# Nanobody mutations against an OmpR/PhoB-type domain protein

The target was an OmpR/PhoB-type domain-containing protein from Planctomycetia.

Target sequence, possibly a single domain of the protein: MTTATRELEFIAPETVAFRKKKVRVGGTSYRLLQTMFASTTGVVSVADLCPQVWGRTDVEHNTVKGAVHRARQVLMGLRHPLRCMLDGDVVRLE

Starting nanobody, numbered sequentially rather than by an antibody scheme: QVQLVESGGGVVQPGRSLRLSCAASGSTSRILTMGWYRQAPGKQRELVASIGRVLGITNYADSVKGRFTISRDNSKNTMYLQMNSLKPEDTAVYYCYATVPKSDDPDDDDDEYYWGQGTQVTVSS

Structure prediction before any mutation:
């Protein structure tokens, strides 16, 4: 397993950057990525993620799945080596 | 709606410290993130630090990491920025901000931003 960079630059009000690429994202994607990249393990339970991203715990699974998908697309567009993946009731940065 | 009032700015010598405060009022239960931007004359406004209201996850600009600390007191709806080891390059107007969801639809990815009036920080010998 190679050591991947956990670097991602957060430029408010909703811009993320990696190396020479940057992109404006929505508030949900911005907070989701902040939460995942702040995690020391790179694993965050959906139960912990939802309050941080939406300010509430009653977020439907498909909404979380869509948000994780959009965050993954952001990282792919930035050519970032890591991906956000929903795995059951946790989100992994891998 | 959310109202934000900053305080704690001033004039200090390099190497000294200041503590900024931002008091929030109004619909504060809807706040997702609070933080600070700064703007020096002739420059674009830049993020200094942010803190998530619920879990307290923080983010800092590289230029202030290790010197500045953002914190909150939820009982007073007040956020703080402790600024240590101040440099002349930190001279700017500092603006408190807060974000709320633009709508109650969790699939709506947009936030609404609220800003304070700003407080001047000047670091000079």
């Amino acid at each position: 397993m190679t050591t991947a960079t956990r670097e991602l630059e957060f430029i408010a009000p909703e811009t993320v950057a990696f190396r020479k690429k940057k992109v404006r994202v929505g508030g949900t994607s911005y907070r989701l990525l902040q939460t995942m990249f702040a995690s020391t393990t790179g694993v965050v339970s959906v139960a912990d993620l939802c309050p941080q991203v939406w300010g509430r715990t009653d977020v439907e699974h498909n909404t979380v799945k869509g948000a994780v998908h959009r965050a993954r697309q952001v990282l792919m567009g930035l050519r970032h080596p890591l991906r956000c993946m929903l795995d059951g009731d946790v989100v992994r940065l891998e | 709606q959310v109202q934000l009032v900053e305080s704690g700015g001033g004039v200090v010598q390099p190497g000294r410290s200041l503590r900024l405060s931002c008091a929030a009022s109004g619909s504060t239960s809807r706040i997702l993130t609070m933080g600070w931007y700064r703007q020096a004359p002739g420059k674009q406004r830049e993020l200094v630090a942010s803190i998530g209201r619920v879990l307290g996850i923080t983010n800092y600009a590289d230029s202030v990491k290790g010197r500045f600390t953002i914190s909150r007191d939820n009982s007073k709806n007040t956020m703080y920025l402790q600024m240590n080891s101040l440099k002349p390059e930190d001279t700017a107007v500092y603006y408190c901000y807060a974000t709320v969801p633009k709508s109650d639809d969790p699939d709506d990815d947009d936030d609404e931003y609220y800003w304070g009036q700003g407080t001047q920080v000047t670091v000079s010998s």

All structures and effects on binding described here were computed predictions, not measurements.

Trial 1. The mutation p.Tyr113Phe removed the hydroxyl from a CDR3 residue that rested against target Pro13. Predicted binding was weaker than for the starting design, which remained the current lead. The variant could not be placed reliably on the target. Phenylalanine keeps the ring, so the hydroxyl probably mattered, although the Pro13 contact alone did not explain why.

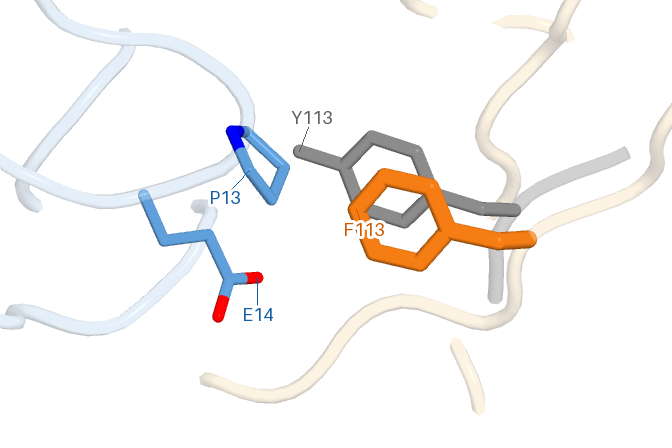
Close-up of p.Tyr113Phe with target Pro13 and Glu14, showing the old side chain in gray, the new one in orange and target residues in blue. Only one of the repeated predictions is pictured each time, with dashes for its possible hydrogen bonds; the text follows the consensus of the predictions, so the two can differ.

Trial 2. Four mutations were combined: p.Asn59Met in CDR2, and p.Pro106Glu, p.Asp107His and p.Asp109Leu in CDR3. Binder Asn59 had grazed target Phe10, Tyr30 and Gln34. Pro106 had made a backbone hydrogen bond to target Trp54 and lain against Thr63, to which binder Asp107 was hydrogen-bonded. Asp109 had hydrogen-bonded along the target stretch from Gly26 to Ser29. The predicted effect was negative, and the set was dropped. No dependable complex emerged. Disruption of the polar CDR3 contacts was a plausible cause, but no single mutation could be blamed.

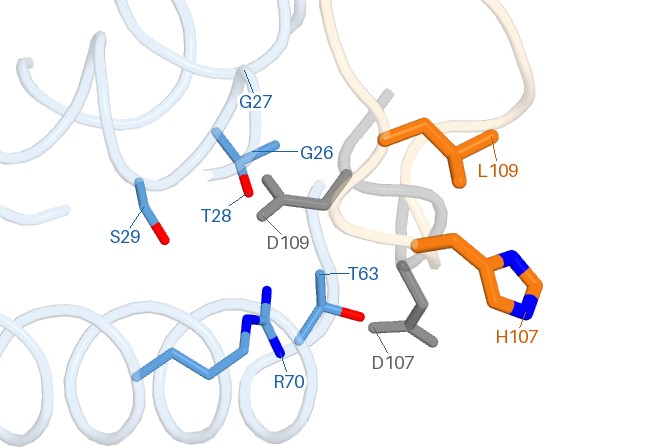
Close-up of p.Asp109Leu and p.Asp107His with target Gly26 to Ser29, Thr63 and Arg70.

Trial 3. In CDR3, p.Asp111Met replaced an aspartate that formed a salt bridge with target Arg31 while sitting near the like-charged Glu14. The variant was predicted to bind more weakly and was not kept. Its position on the target was uncertain. The salt bridge was probably worth more than any relief from repulsion that a neutral side chain offered.

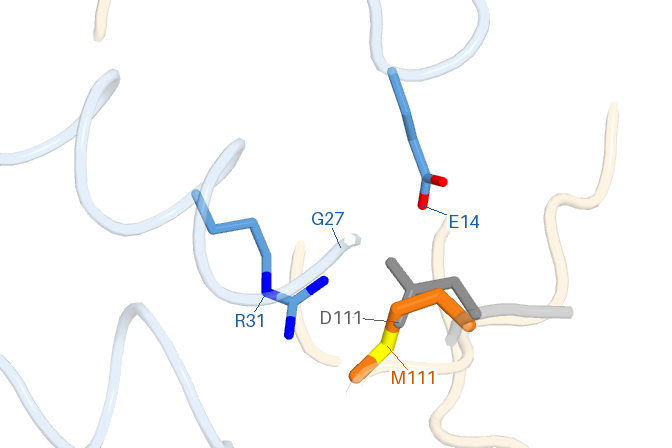
The p.Asp111Met site with target Glu14, Gly27 and Arg31.

Trial 4. The mutation p.Gly52Lys put a long, positively charged side chain on a CDR2 position that had only brushed target Gln52. Predicted affinity was lower, so the current lead was unchanged. No clear binding mode was found. The lysine's charge may have been hard to accommodate close to target Arg31.

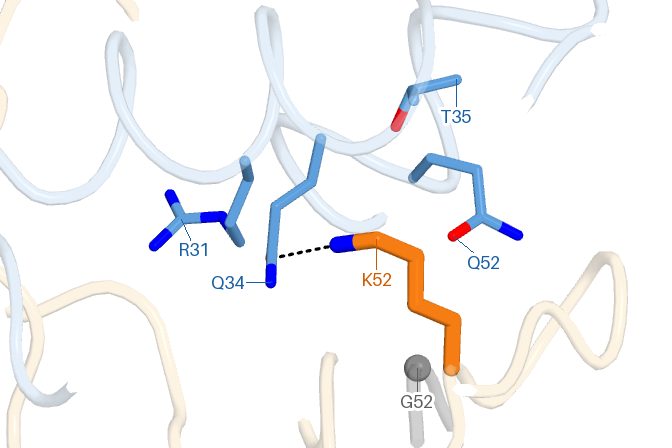
The p.Gly52Lys site with target Arg31, Gln34, Thr35 and Gln52.

Trial 5. With p.Asp109Tyr, an aromatic ring replaced the CDR3 aspartate that hydrogen-bonded to the target backbone from Gly26 to Ser29 and to the Thr28 side chain. This was predicted to diminish binding and was discarded. The model gave no trustworthy arrangement of the two proteins. A short carboxylate can accept several closely spaced hydrogen bonds, which a bulky tyrosine probably could not reproduce.

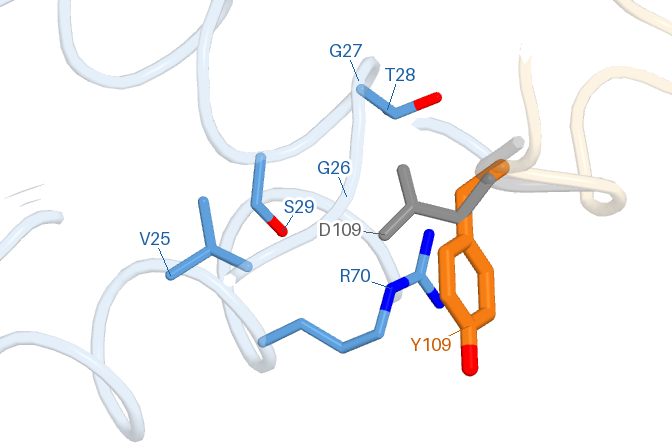
Close-up of p.Asp109Tyr with target Val25 to Ser29 and Arg70.

Trial 6. The pair p.Pro106Glu and p.Asp109Leu changed two CDR3 residues, the first in contact with target Trp54 and Thr63 and the second with Gly26 to Ser29. Predicted binding was weaker, and neither was retained. The complex was too uncertain to read contacts from. The other mutations of trial 2 were thus not needed for a loss, which might have reflected a looser loop, missing hydrogen bonds or both.

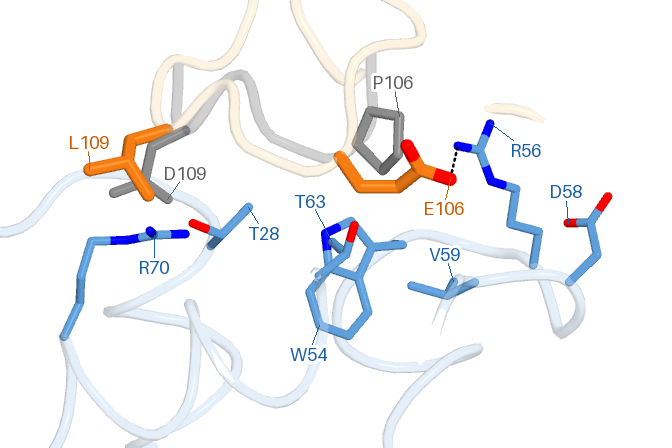
Close-up of p.Asp109Leu and p.Pro106Glu with target residues including Thr28, Trp54, Arg56, Thr63 and Arg70.

Trial 7. Here p.Val54Leu in CDR2 accompanied p.Pro106Glu. The valine had leaned on target Pro51, and the proline had met target Trp54 and Thr63. The pair had a negative predicted effect and was set aside. The nanobody had no well-defined placement. Every variant carrying Glu106 had fared worse, consistent with proline holding CDR3 in shape, but that mutation was never tested alone.

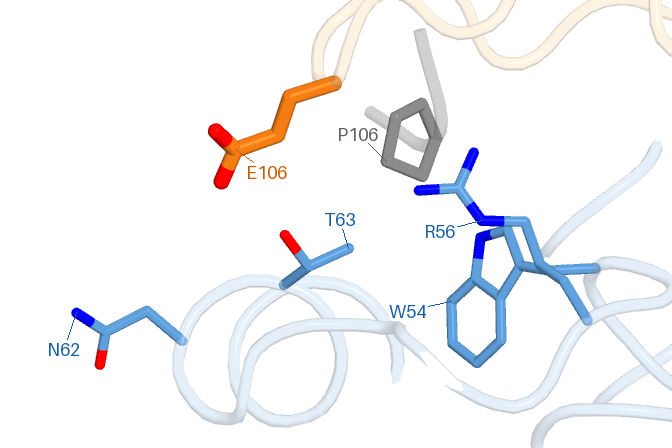
The p.Pro106Glu site, with the variant laid onto the earlier design's pose, beside target Trp54, Arg56, Asn62 and Thr63.

Trial 8. The mutations p.Leu32Phe and p.Tyr113Asp altered a CDR1 leucine lying against target Arg31 and Trp54 and the CDR3 tyrosine on target Pro13. Predicted affinity was lower, and the starting design stayed the current lead. New contacts could not be assigned with confidence. Crowding at position 32 or loss of the tyrosine at 113 could each have been responsible.

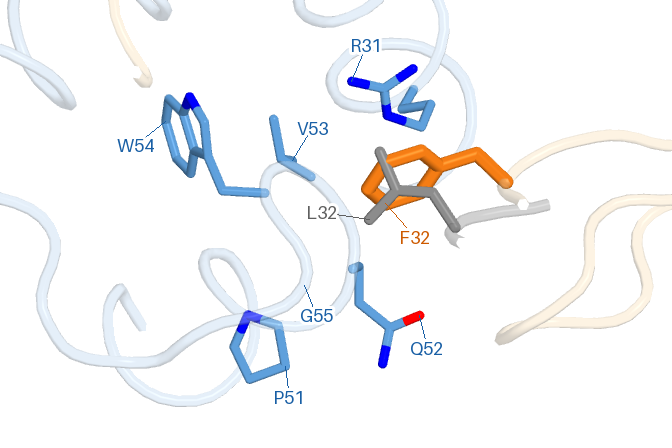
Close-up of p.Leu32Phe with target Arg31 and Pro51 to Gly55.

Trial 9. The mutation p.Gly52Leu added a branched, nonpolar side chain where the CDR2 glycine had made only glancing contact with target Gln52. The variant was predicted to bind more tightly and became the current lead. Leu52 nestled against target Arg31, Gln34 and Gln52. Elsewhere, binder Val54 gained a backbone hydrogen bond to target Gln52, binder Ile57 reached target Ala38, and binder Asp62 came near the like-charged target Glu9. Leucine probably filled a gap along the aliphatic stems of polar side chains, without the charge that lysine had brought.

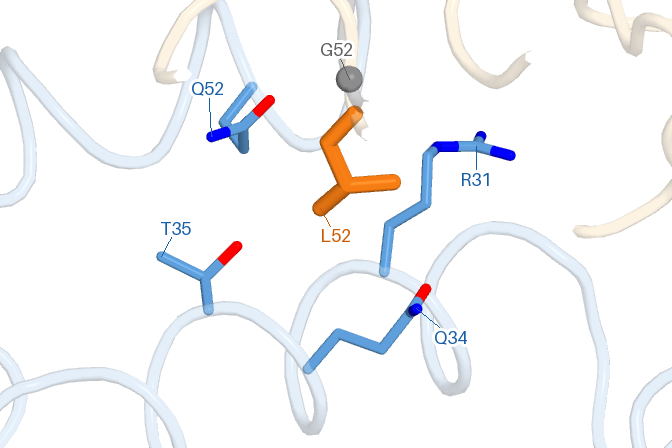
The p.Gly52Leu site with target Arg31, Gln34, Thr35 and Gln52.

Trial 10. Next, p.Asp109Leu was made alone. In the current lead, the aspartate touched target Gly26, hydrogen-bonded to Gly27 and Thr28, and formed a salt bridge with Arg70. The mutation was predicted to diminish binding and was not carried forward. Leu109 made backbone-to-backbone hydrogen bonds with target Gly27 and Thr28 and lay against Thr28 and Arg70, while binder Val54 lost its hydrogen bond to target Gln52. Nonpolar contact apparently did not compensate for the lost polar side-chain interactions.

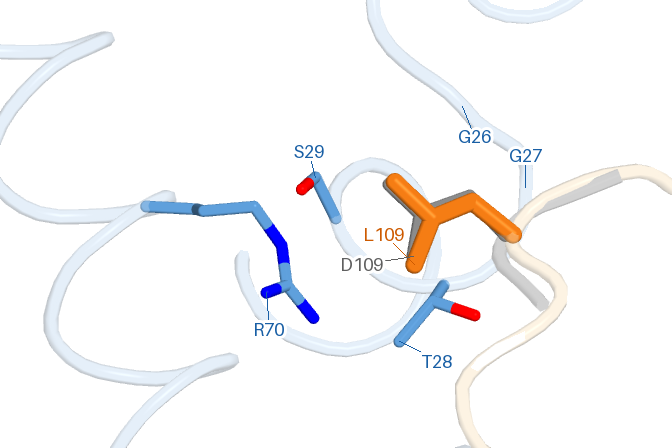
Close-up of p.Asp109Leu with target Gly26 to Ser29 and Arg70.

Trial 11. Three CDR2 mutations, p.Arg53Trp, p.Leu55Lys and p.Asn59Phe, were joined by p.Asp109Asn. Binder Arg53 had skimmed target Gln52 and Gly55, and Leu55 had rested on target Gln52. Asn59 had touched target Phe10 and hydrogen-bonded to its backbone, and Asp109 had engaged target Gly26 to Thr28 and Arg70. Predicted affinity was higher, and all four entered the current lead. Phe59 packed against target Phe10 and Gln34, Lys55 made a backbone hydrogen bond to target Gln52, and Trp53 had no lasting contact. Asn109 kept the backbone bond with target Gly27 and hydrogen-bonded to Thr28 and Arg70. Binder Leu52 and Val54 lost their contacts with target Gln52. Aromatic packing at 59 and preserved polarity at 109 may have helped, but their contributions were not separated.

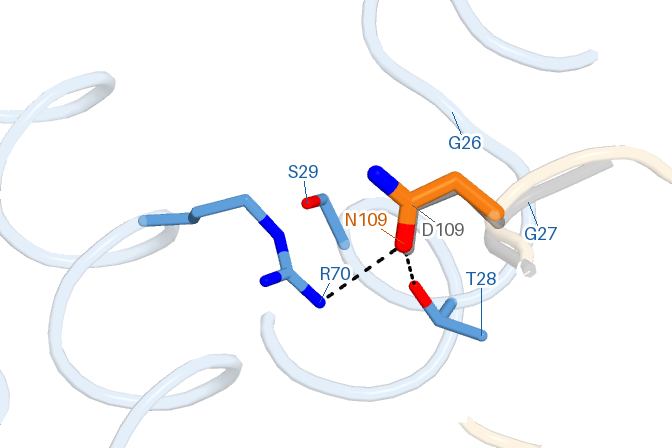
Close-up of p.Asp109Asn with target Gly26 to Ser29 and Arg70.

Trial 12. The mutations p.Thr33Arg in CDR1 and p.Thr99Ile in CDR3 enlarged two threonines that each lightly touched target Arg31. Predicted binding was much weaker, and both were rejected. No credible docked structure resulted. An arginine beside target Arg31 could have caused crowding and repulsion, though the isoleucine might also have contributed.

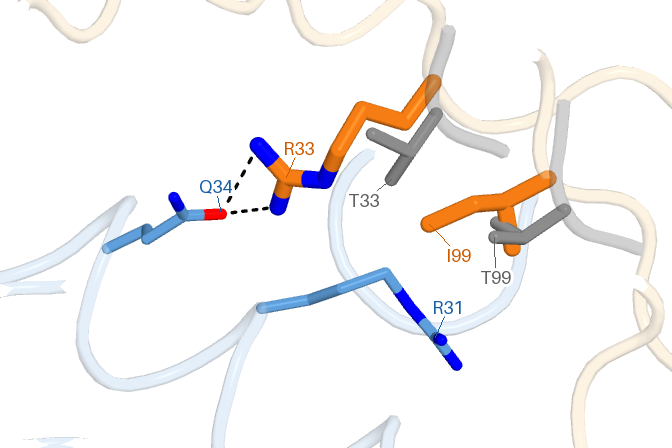
The p.Thr33Arg and p.Thr99Ile sites with target Arg31 and Gln34.

Trial 13. The pair p.Gly56Pro and p.Thr99Ser changed a CDR2 glycine with no consistent target contact and the CDR3 threonine at the edge of target Arg31. The predicted effect was positive, making this variant the current lead. Pro56 still had no steady partner, and Ser99 still only grazed target Arg31. Binder Ile57 picked up contact with target Ala38 and binder Tyr97 with target Pro13, while Lys55 stopped packing against target Gln52. Contacts at the mutated sites did not explain the gain, though proline may have stiffened CDR2.

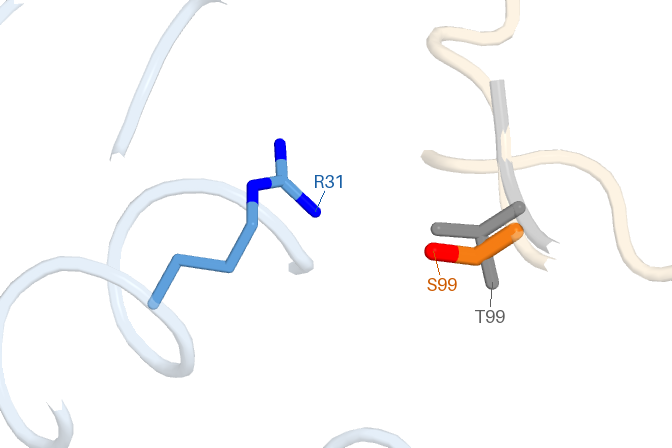
The p.Thr99Ser site with target Arg31.

Trial 14. In this trial, p.Thr33Trp was paired with p.Phe59Val. The threonine had scarcely reached target Arg31, whereas the phenylalanine had sat against target Phe10 and Gln34. The variant was predicted to bind far more weakly, and the current lead stood. Its binding geometry was unresolved. As in trial 12, a large residue at 33 may not have fitted, but shrinking residue 59 could also have removed useful packing.

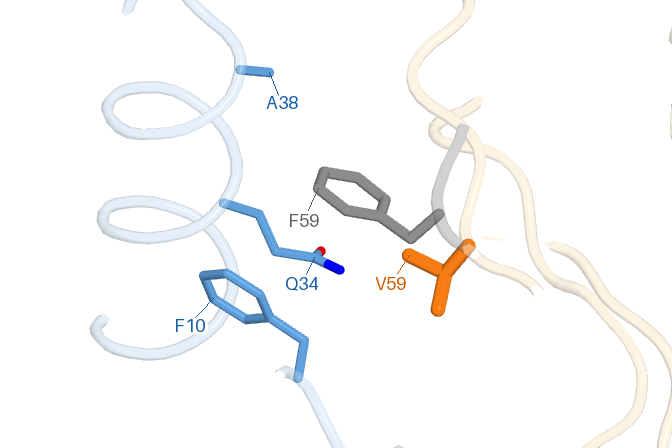
Close-up of p.Phe59Val with target Phe10, Gln34 and Ala38.

Trial 15. The mutation p.Ser50Gly removed a small CDR2 side chain in marginal contact with target Gln34. Predicted affinity was lower, so serine was kept. Gly50 made no persistent contact. Binder Leu47 lost its packing with target Ala12 and binder Tyr97 with target Pro13, although Ile57 gained contact with target Thr35. The serine may have acted indirectly, supporting the nanobody surface that faced this part of the target.

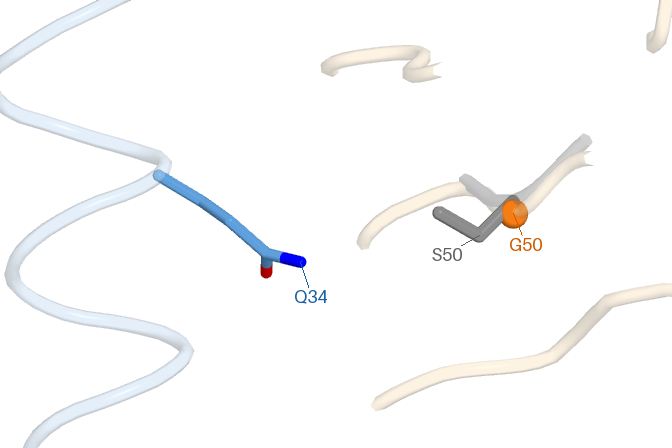
The p.Ser50Gly site with target Gln34.

Trial 16. With p.Asp107Glu, a CDR3 side chain that touched and hydrogen-bonded to target Thr63 grew by one methylene. Predicted binding was essentially unchanged, and the current lead kept its aspartate. Glu107 made the same contacts with target Thr63, suggesting that this site had room for either acidic residue.

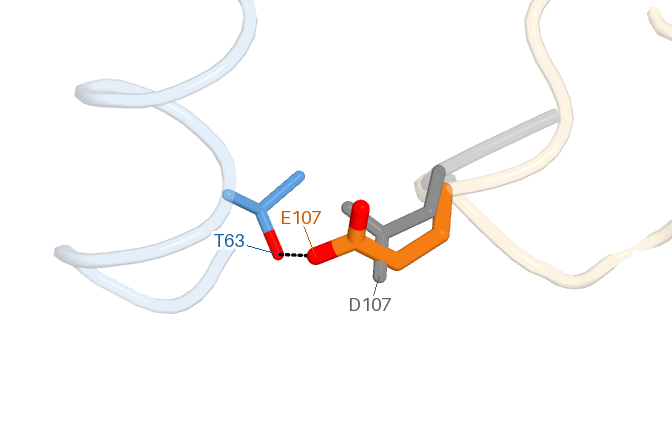
Close-up of p.Asp107Glu with target Thr63.

Trial 17. The mutation p.Leu32Trp placed an indole ring where the CDR1 leucine had lain against target Arg31 and Trp54. The predicted effect was strongly negative, and leucine stayed. No reliable complex was obtained. Together with the phenylalanine variant of trial 8, which carried a second mutation, this suggested a space too tight for an aromatic ring.

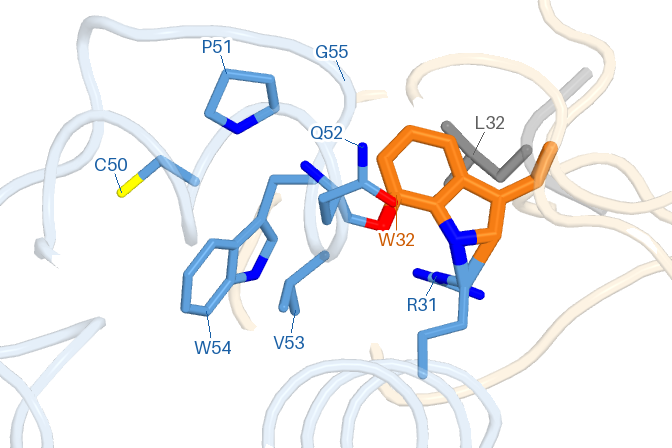
Close-up of p.Leu32Trp with target Arg31 and Cys50 to Gly55.

The best design overall came from trial 13, and its predicted binding was much stronger than that of the starting nanobody. It carried p.Gly52Leu, p.Arg53Trp, p.Leu55Lys, p.Gly56Pro, p.Asn59Phe, p.Thr99Ser and p.Asp109Asn, and its interface was modelled with confidence.

Final sequence: QVQLVESGGGVVQPGRSLRLSCAASGSTSRILTMGWYRQAPGKQRELVASILWVKPITFYADSVKGRFTISRDNSKNTMYLQMNSLKPEDTAVYYCYASVPKSDDPDDNDDEYYWGQGTQVTVSS

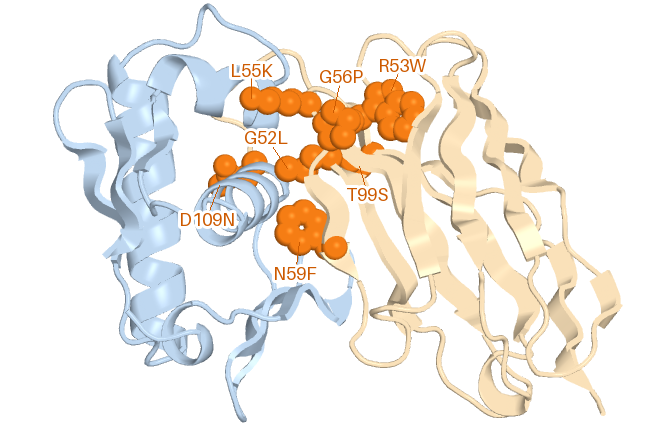
The whole final complex, with the target in pale blue, the nanobody in pale orange and side chains that differ from the start as orange spheres.

For this target, the predictions favored medium-sized aliphatic side chains around target Arg31. Binder Leu32 lay against it and Trp54, and binder Leu52, the only gain traced to a single mutation, lay against it and Gln34. An acidic residue at binder position 111 supplied the salt bridge to the same arginine. The best design also set Phe59 against target Phe10 and Gln34, and covered target Ile11 to Pro13 with Tyr37, Leu47, Tyr97 and Tyr113. In that model Tyr113 hydrogen-bonded to target Glu14, a possible reason for preferring tyrosine to phenylalanine.

Further along the interface, the predictions favored a short hydrogen-bonding side chain, aspartate or asparagine, at binder position 109, facing target Gly27, Thr28 and Arg70. Either acidic residue served at 107 opposite target Thr63. Ser50 was worth keeping, and so, on weaker evidence, was Pro106 beside target Trp54 and Arg56. The predictions disfavored lysine at binder position 52, tryptophan and perhaps phenylalanine at 32, leucine or tyrosine at 109, and methionine at 111. Large residues at 33 also looked best avoided, although they were only tested alongside other mutations.